Student: Which surface of the target does this antibody Fv cover? The target is a Fis-type helix-turn-helix protein from Zetaproteobacteria, possibly just one domain of it.

Target sequence: MKRILVIEDQTSIREIVSDLLREFELADTVAEADSIEQARQLLADACWDAIITDMSLSDGNILDLIESMQLQGYAFPPILLMSGFLYGESELRARKTGIRHILSKPFVPSKLIDCVQLMLESGRHAK

Starting binder: VH: EVKLQESGGGLVQPGGSLKLSCATSGFTFRYYALYWVRQTPEKRLEWVAYIRISGGSSYYPDTVKGRFTISRDNAKNTLYLQMSRLKSEDTAMYYCARLADIVGEAYWGQGTTVTVSS VL: DIVLTQSPSSLSASLGDTITITCHASQNITSFLSWYQQKPGNIPKLLIYKASNLATGVPSRFSGSGSGTGFTLTISSLQPEDIATYYCQQNKKREITFGGGTKLEIK

In silico complex, binder last:
């Protein structure tokens, strides 16, 4: 059973991503966070099979949260990072945290579906 | 080519009802959440309804809640707005729109005029 | 609801001028603000999304800036075709709201 966490502060986009995951049966459970603080709570309270997250949220950058939790020994599931423009230091930083899946904004819904399918397939092979 | 086309507007008396339709083409309708937005004679723009991708979740501002109902038919690629108990302040141009910012694009229909007058 | 206060409500300027229009949000909307142009008799046309991103086909003399609660649309080198009403719109929340509009006239 796939449990996916969606982290996005823009309400309509967060809802669209969640609805697409359910519509294409990519997740059995979808939880939503609209902030770094809410994401931290959900990551602490449960295990997730994948995370779909925006890079920048109203209360910070997701990479700061990921790095801090990794230093505390947290092992992240596969992460799909949604970002407007990613190059140079930011791209290197994301890669150093182990993020393999990046979706450039803006994107069409079919691209999201394809990226999530690929991410979940890669997670199966890594077992 | 993305295309949205509204129909069903007209002149109606206070307390009356109308059903607007929005025929769409040029995109995969079932992947998108959609809005009805109206423009008043004073040129103010106001949302009046929103429907999520899974047609079971719809939202309204307090000014129309309980009187307006948004619905979608994914098989016909068509969005609807059922308006009831119409008031003079509902007089406006009604647009259907795809405004979810996931793609960095916005598409509006040409609009249909609703006039509520005795 | 998130209230957008747009200023000025009307503006008269000369060809070639640079003008600015401001939009203030009643609460933090991060960068989730769009700008629309509506020419007389036409539907709204998207100019700027996410505060500063130019929509496809929009001339580079249009630009947007801001974050949080304060946002600006700048139009440089005013052209005759820029006669329009300009609206800001937030989509931080699904309950989208619009500014009151700024009517631009060319002297």
């Amino acid at each position: 059973m796939k449990r996916i966490l969606v982290i996005e502060d823009q309400t309509s986009i967060r809802e669209i991503v969640s609805d697409l995951l359910r519509e294409f049966e990519l997740a059995d459970t979808v939880a939503e966070a609209d902030s770094i603080e809410q994401a931290r709570q959900l990551l602490a309270d449960a295990c997730w099979d994948a995370i779909i997250t925006d890079m920048s949220l109203s209360d910070g950058n997701i990479l700061d949260l990921i790095e801090s939790m990794q230093l505390q020994g947290y092992a992240f599931p596969p992460i799909l990072l949604m970002s407007g423009f990613l190059y140079g230091e930011s791209e290197l930083r994301a890669r150093k945290t182990g993020i393999r899946h990046i979706l450039s904004k803006p994107f069409v819904p079919s691209k999201l579906i394809d990226c999530v399918q690929l991410m979940l397939e890669s997670g199966r092979h890594a077992k | 080519e993305v295309k949205l086309q509204e129909s069903g507007g007209g002149l109606v008396q206070p307390g009356g009802s109308l059903k607007l339709s929005c025929a769409t083409s040029g995109f995969t309708f079932r992947y998108y959440a959609l809005y009805w937005v109206r423009q008043t004679p004073e040129k103010r723009l106001e949302w009046v309804a929103y429907i999520r991708i899974s047609g079971g979740s719809s939202y309204y501002p307090d000014t129309v809640k309980g009187r307006f109902t948004i619905s979608r038919d994914n098989a016909k690629n068509t969005l609807y707005l059922q308006m009831s108990r119409l008031k003079s302040e509902d007089t406006a141009m009604y647009y259907c729109a795809r405004l979810a910012d996931i793609v960095g694009e916005a598409y509006w229909g040409q609009g249909t005029t609703v006039t509520v007058s005795s | 609801d998130i209230v957008l206060t747009q200023s000025p409500s009307s503006l008269s300027a000369s060809l070639g001028d640079t003008i600015t229009i401001t939009c203030h949000a009643s609460q933090n909307i991060t960068s989730f603000l769009s700008w629309y142009q509506q020419k007389p008799g036409n539907i709204p046309k998207l100019l700027i999304y996410k505060a500063s991103n130019l929509a496809t086909g929009v001339p580079s003399r249009f630009s947007g800036s801001g974050s949080g609660t304060g946002f600006t649309l700048t139009i440089s080198s005013l052209q005759p075709e820029d006669i329009a009403t300009y609206y800001c719109q937030q989509n931080k929340k699904r309950e989208i709201t619009f500014g009151g509009g700024t009517k631009l006239e060319i002297k």

Tutor: It covers a helix and the neighbouring loops. The heavy chain meets hydrophobic Ile13, Ile16, Leu20, Phe107 and Pro109, beside acidic Glu15, Asp19 and Glu23. The light chain lies mainly against Asp9, Gln10 and Thr11. Binder residues carry H: or L: and are numbered sequentially along each chain; target residues have no prefix. Every structure and effect here is computed, and none is confirmed by experiment.

Student: How does H:p.Ile53Trp + L:p.Phe32Trp + L:p.Asn91His affect recognition? H:Ile53 rests on Ile16, Asp19 and Leu20, L:Phe32 lies against Asp9 and Gln10, and L:Asn91 hydrogen-bonds to Gln10.

Tutor: Predicted recognition suffers badly, and no reliable placement emerges. Three larger rings may crowd the interface, but no single swap can be blamed.

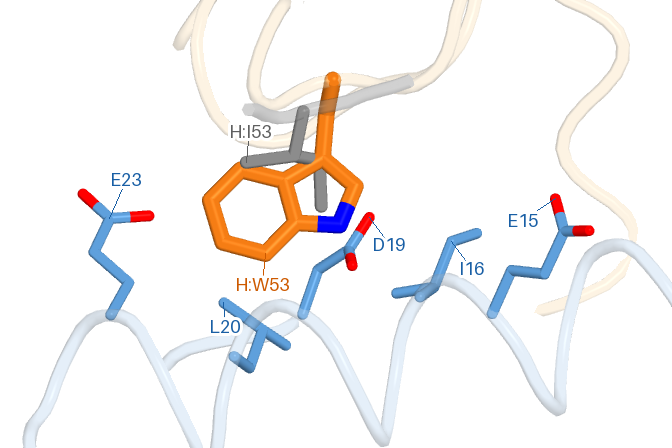
H:p.Ile53Trp near Ile16, Asp19 and Leu20, with the old side chain gray, the new one orange and target residues blue. The close-ups each come from a single predicted structure, whose polar contacts are dashed; only those that persist from model to model count as bonds in the text.

Student: Is predicted binding better after H:p.Arg52Lys? This CDR-H2 arginine forms salt bridges with Glu15 and Asp19, near the like-charged Arg22.

Tutor: No, it is predicted to be worse. Lysine keeps only the Asp19 bridge, and the link from H:Arg30 to Glu23 also goes. Arginine's broad guanidinium group probably spans two acids better than a single amine can.

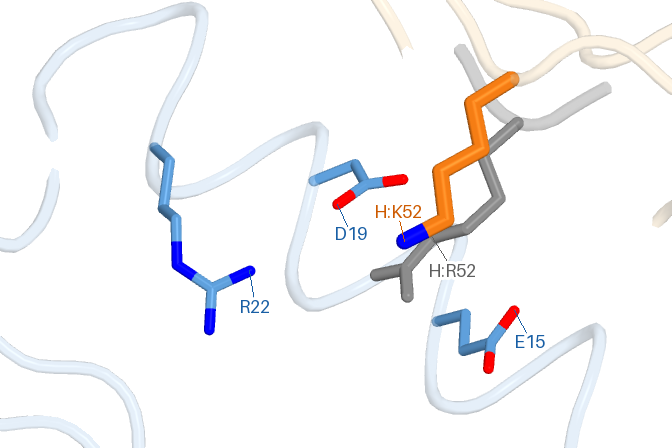
H:p.Arg52Lys with Glu15, Asp19 and Arg22.

Student: Is H:p.Ile53Tyr + H:p.Ser54Ala + L:p.Asn91Arg + L:p.Arg94Met good or bad news? Besides positions 53 and 91, it changes H:Ser54, which grazes Asp19, and L:Arg94, which touches Thr11 and pairs with Glu15.

Tutor: Bad news: modelled binding falls. The binder sits differently, with H:Tyr53 against Asp45, Ala46 and Cys47, and L:Arg91 pairing with Asp45. The other two new residues find no lasting partner. The new contacts apparently fail to repay the original ones.

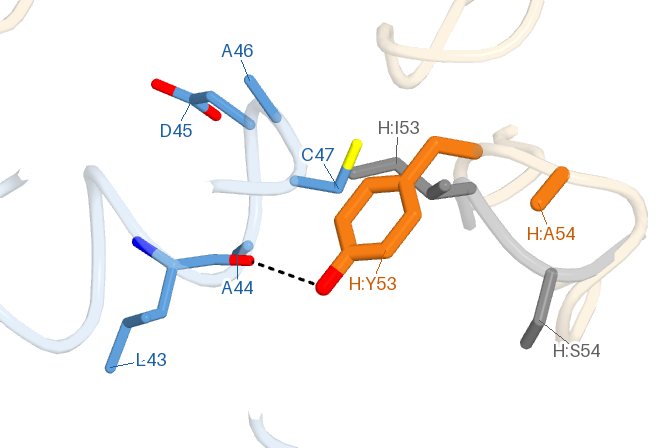
H:p.Ile53Tyr + H:p.Ser54Ala near Leu43 to Cys47, with the old binder laid onto the new pose.

Student: What happens with L:p.Arg94Leu alone, at that CDR-L3 contact with Thr11 and Glu15?

Tutor: Predicted binding deteriorates sharply, and the binder's position becomes uncertain. Leucine cannot pair with a carboxylate, which suggests the Glu15 salt bridge helps anchor the complex.

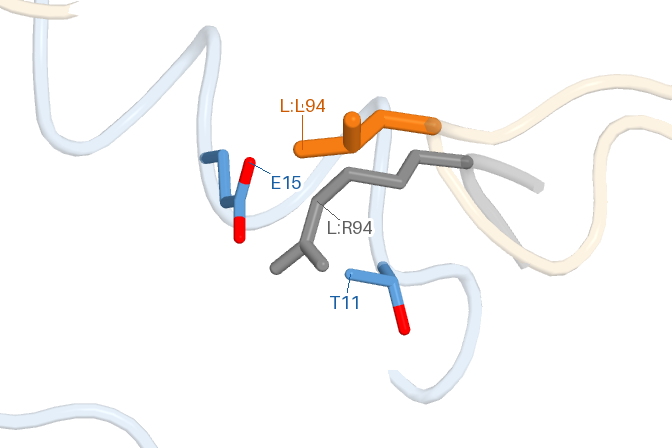
L:p.Arg94Leu with Thr11 and Glu15.

Student: Which is predicted to bind more tightly, H:p.Tyr50Asp + L:p.Asn91Leu + L:p.Arg94Ser or the best design so far? H:Tyr50 only brushes Ser12 and Glu15, while the other two hold Gln10 and Glu15.

Tutor: The best design so far, still the starting one, by a wide predicted margin. The variant has no dependable pose. Losing the arginine could be enough, though an acid near Glu15 and the loss of the asparagine's amide may contribute.

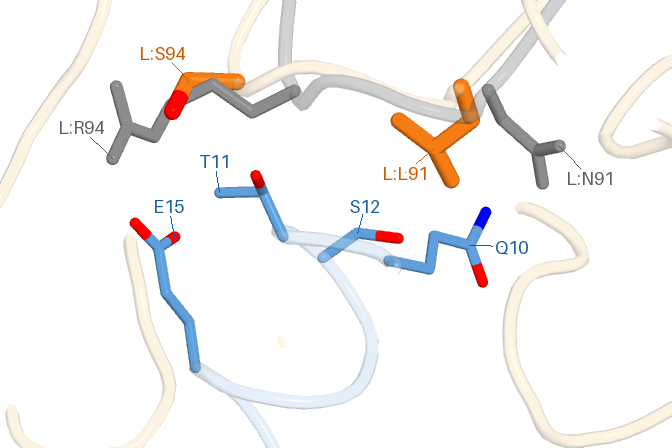
L:p.Asn91Leu + L:p.Arg94Ser with Gln10, Thr11, Ser12 and Glu15.

Student: What does H:p.Ile102Phe do to recognition? This CDR-H3 isoleucine nestles against Ile13 and Phe107 and shares a backbone hydrogen bond with Phe107.

Tutor: Predicted recognition improves, and the swap is carried forward. The ring keeps both neighbours and adds Ile16, Val17 and Pro109, although the backbone bond is not seen. It seems to fill a hydrophobic hollow that isoleucine only partly occupies.

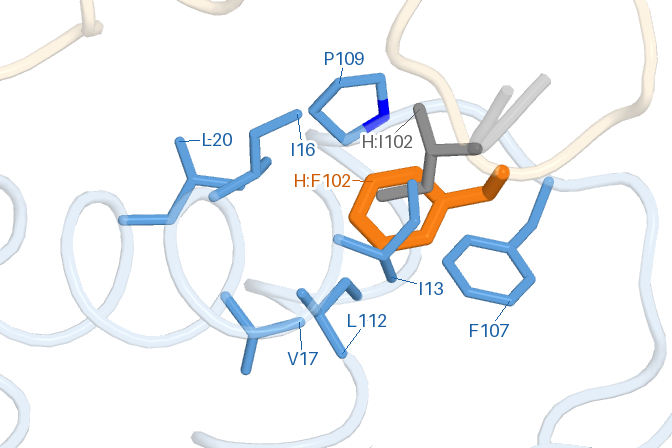
H:p.Ile102Phe among Ile13, Ile16, Val17, Phe107 and Pro109.

Student: Is modelled binding better after H:p.Ser54Ala + H:p.Phe102Ile + L:p.Phe32Leu? H:Ser54 now hydrogen-bonds to Asp19, H:Phe102 sits in that hollow, and L:Phe32 covers Asp9 and Gln10.

Tutor: No, the prediction is worse. H:Ile102 regains the backbone bond but packs only against Ile13 and Phe107. Alanine cannot bond to Asp19 through its side chain, and L:Leu32 lets go of Asp9. Undoing the phenylalanine probably accounts for some of the loss.

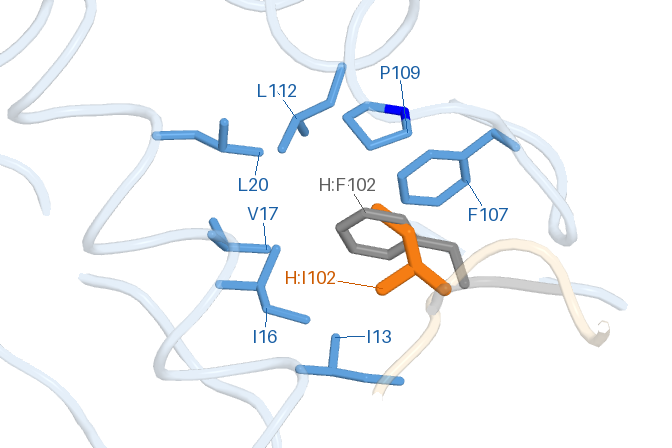
H:p.Phe102Ile among Ile13, Ile16, Val17, Phe107 and Pro109.

Student: Is H:p.Asp101Tyr good or bad news? The aspartate makes only glancing contact with Ile13.

Tutor: Bad news, as computed binding drops. Tyrosine merely skims Gln10 and Ile13, so its bulk buys little. The contacts do not explain the decline.

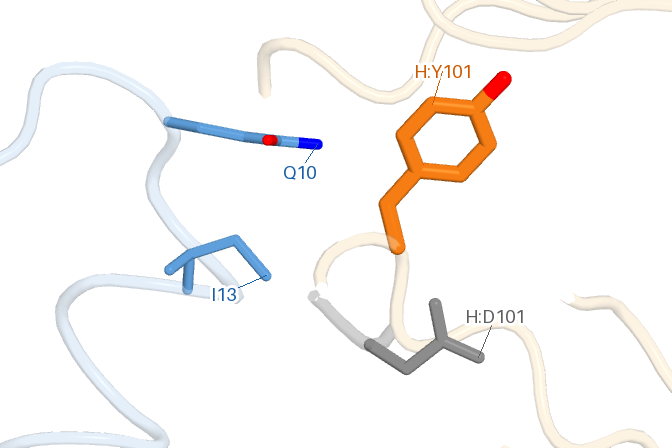
H:p.Asp101Tyr with Gln10 and Ile13.

Student: What happens when the binder carries H:p.Arg52Ala, at the residue bridging Glu15 and Asp19?

Tutor: Binding is expected to deteriorate greatly. Alanine hardly reaches Asp19, and both bridges vanish. L:Asn91 gains a backbone bond to Ser12, but H:Ala33 leaves Ile16 and L:Lys92 loses its bridge to Asp9. Together with the lysine result, this suggests that both charge and reach matter.

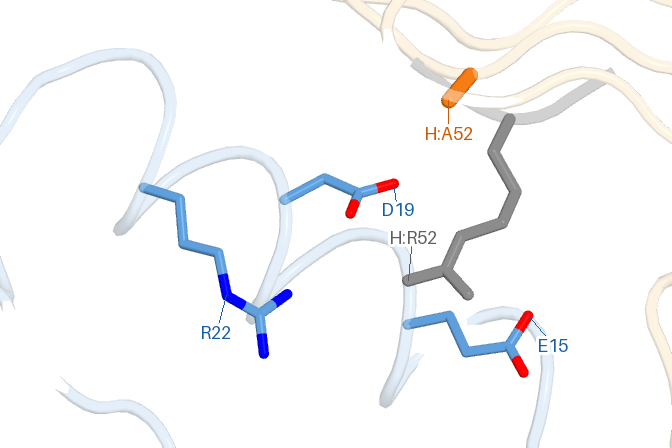
H:p.Arg52Ala with Glu15, Asp19 and Arg22.

Student: Which is expected to bind more tightly, H:p.Tyr50Ile + H:p.Arg52Ile + L:p.Asn91Leu or the best design so far? The old residues skirt Ser12 and Glu15, bridge the two acids, and bond to Gln10, respectively.

Tutor: The best design so far is predicted to be far ahead, and the variant cannot be placed with confidence. Hydrocarbon side chains probably leave these polar groups unpartnered, though the three effects cannot be separated.

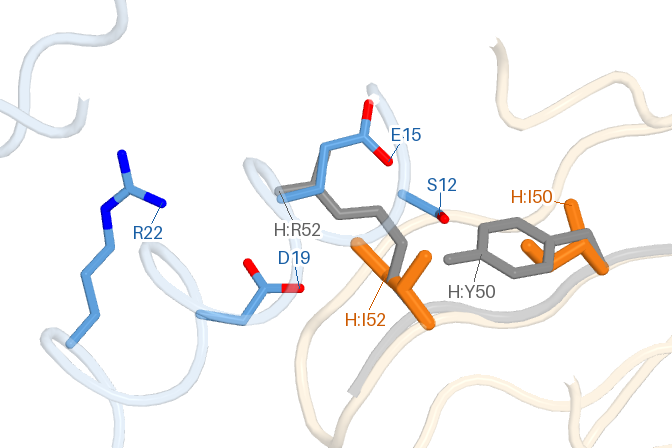
H:p.Arg52Ile + H:p.Tyr50Ile near Ser12, Glu15, Asp19 and Arg22, with the variant laid onto the earlier design's pose.

Student: How does H:p.Ser54Leu + H:p.Val103Thr + L:p.Phe32Tyr affect recognition? H:Ser54 bonds to Asp19, H:Val103 rests on Pro106 and Phe107, and L:Phe32 lies over Asp9 and Gln10.

Tutor: Predicted recognition improves, and all three are kept. L:Tyr32 retains its packing and adds a hydrogen bond to Asp9, while H:Leu54 trades Asp19 for packing against Glu23. H:Thr103 holds its neighbours only loosely, and the L:Lys92 bridge to Asp9 disappears. The new bond and packing may outweigh those losses, but no swap is isolated.

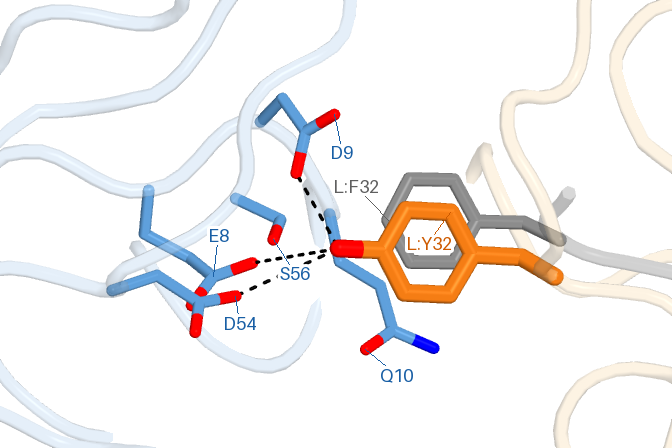
L:p.Phe32Tyr with Asp9, Gln10 and nearby Glu8, Asp54 and Ser56.

Student: Is computed binding better after L:p.Arg94Leu on this background, where the arginine still pairs with Glu15?

Tutor: No, it is again predicted to be far worse. This time there is a pose: leucine just brushes Thr11, Ser12 and Glu15, and H:Phe102 slips off Val17. The gains elsewhere do not appear to make this salt bridge dispensable.

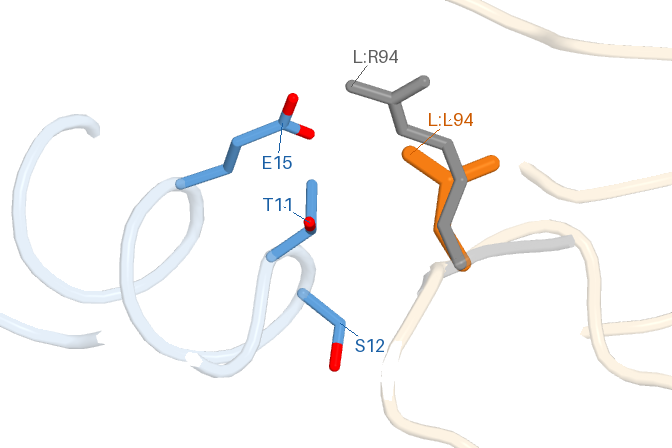
L:p.Arg94Leu with Thr11, Ser12 and Glu15.

Student: Is H:p.Tyr31Leu + H:p.Thr103Met + L:p.Thr30Asn + L:p.Tyr32His good or bad news? H:Tyr31 covers Leu20, Phe24 and Pro109, and H:Thr103 grazes Pro106 and Phe107. Both light-chain residues bond to Asp9, with L:Thr30 also touching Ser58 and L:Tyr32 touching Gln10.

Tutor: Good news: modelled binding rises, and all four are carried forward. H:Met103 settles against Pro106, Phe107 and Val108. H:Leu31 keeps Phe24 and Pro109 but gives up Leu20, and L:Asn30 and L:His32 preserve their predecessors' contacts. Methionine's long, flexible chain plausibly suits that hydrophobic loop, though the credit belongs to the group.

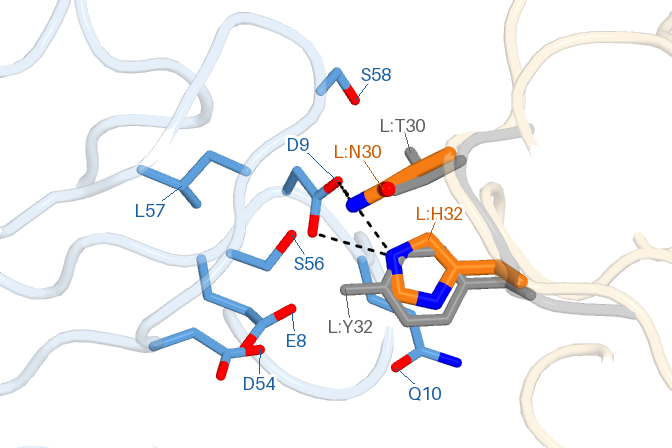
L:p.Tyr32His + L:p.Thr30Asn with Asp9, Gln10 and Ser58.

Student: What happens with L:p.Asn91Thr? The asparagine hydrogen-bonds to Gln10 through both backbone and side chain.

Tutor: Predicted binding stays about level, so asparagine remains. Threonine makes the same kinds of bond, suggesting that either small polar residue can serve.

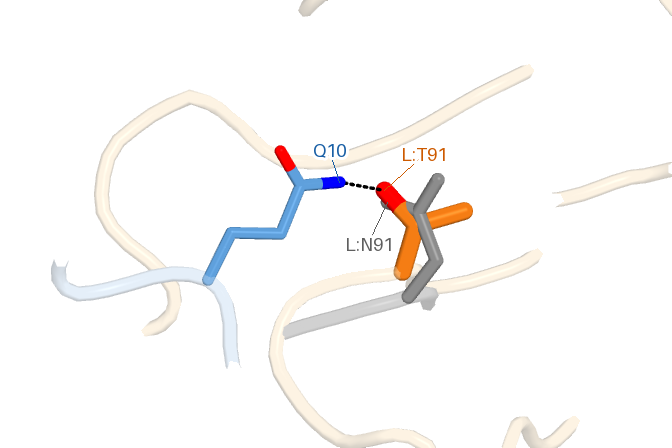
L:p.Asn91Thr with Gln10.

Student: Which design comes out best overall?

Tutor: The one carrying H:p.Tyr31Leu + H:p.Ser54Leu + H:p.Ile102Phe + H:p.Val103Met + L:p.Thr30Asn + L:p.Phe32His. It is predicted to bind far better than the starting design, with a confidently modelled interface.

Final binder: VH: EVKLQESGGGLVQPGGSLKLSCATSGFTFRLYALYWVRQTPEKRLEWVAYIRILGGSSYYPDTVKGRFTISRDNAKNTLYLQMSRLKSEDTAMYYCARLADFMGEAYWGQGTTVTVSS VL: DIVLTQSPSSLSASLGDTITITCHASQNINSHLSWYQQKPGNIPKLLIYKASNLATGVPSRFSGSGSGTGFTLTISSLQPEDIATYYCQQNKKREITFGGGTKLEIK

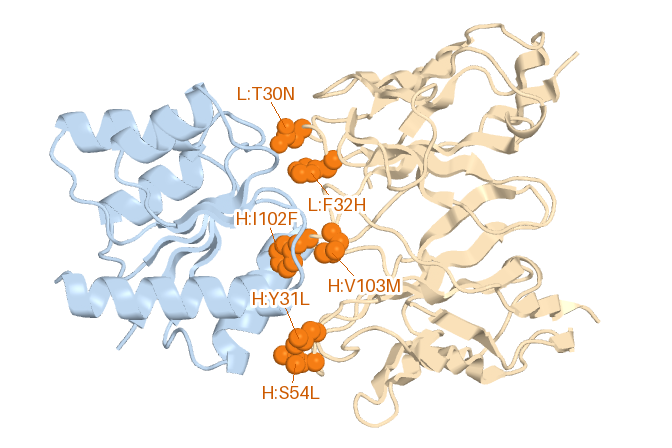
The whole final complex, with the target pale blue, the binder pale orange and side chains that differ from the start as orange spheres.

Student: So what does this target want from a binder?

Tutor: The predictions favor arginine at H:52 and L:94, facing Glu15 and Asp19, and phenylalanine at H:102, reaching Ile13, Ile16, Val17, Phe107 and, in the final design, Leu112. Single swaps support all three.

Evidence from combined swaps favors aliphatic side chains at H:31, H:53, H:54 and H:103, and hydrogen-bonding partners for Asp9 at L:30 and L:32. At L:91, asparagine or threonine suits Gln10.

The predictions argue against replacing either arginine, even with lysine at H:52, and against tyrosine at H:101. Large rings at H:53 and bulky or nonpolar residues at L:91 are also suspect, though they appear only alongside other swaps.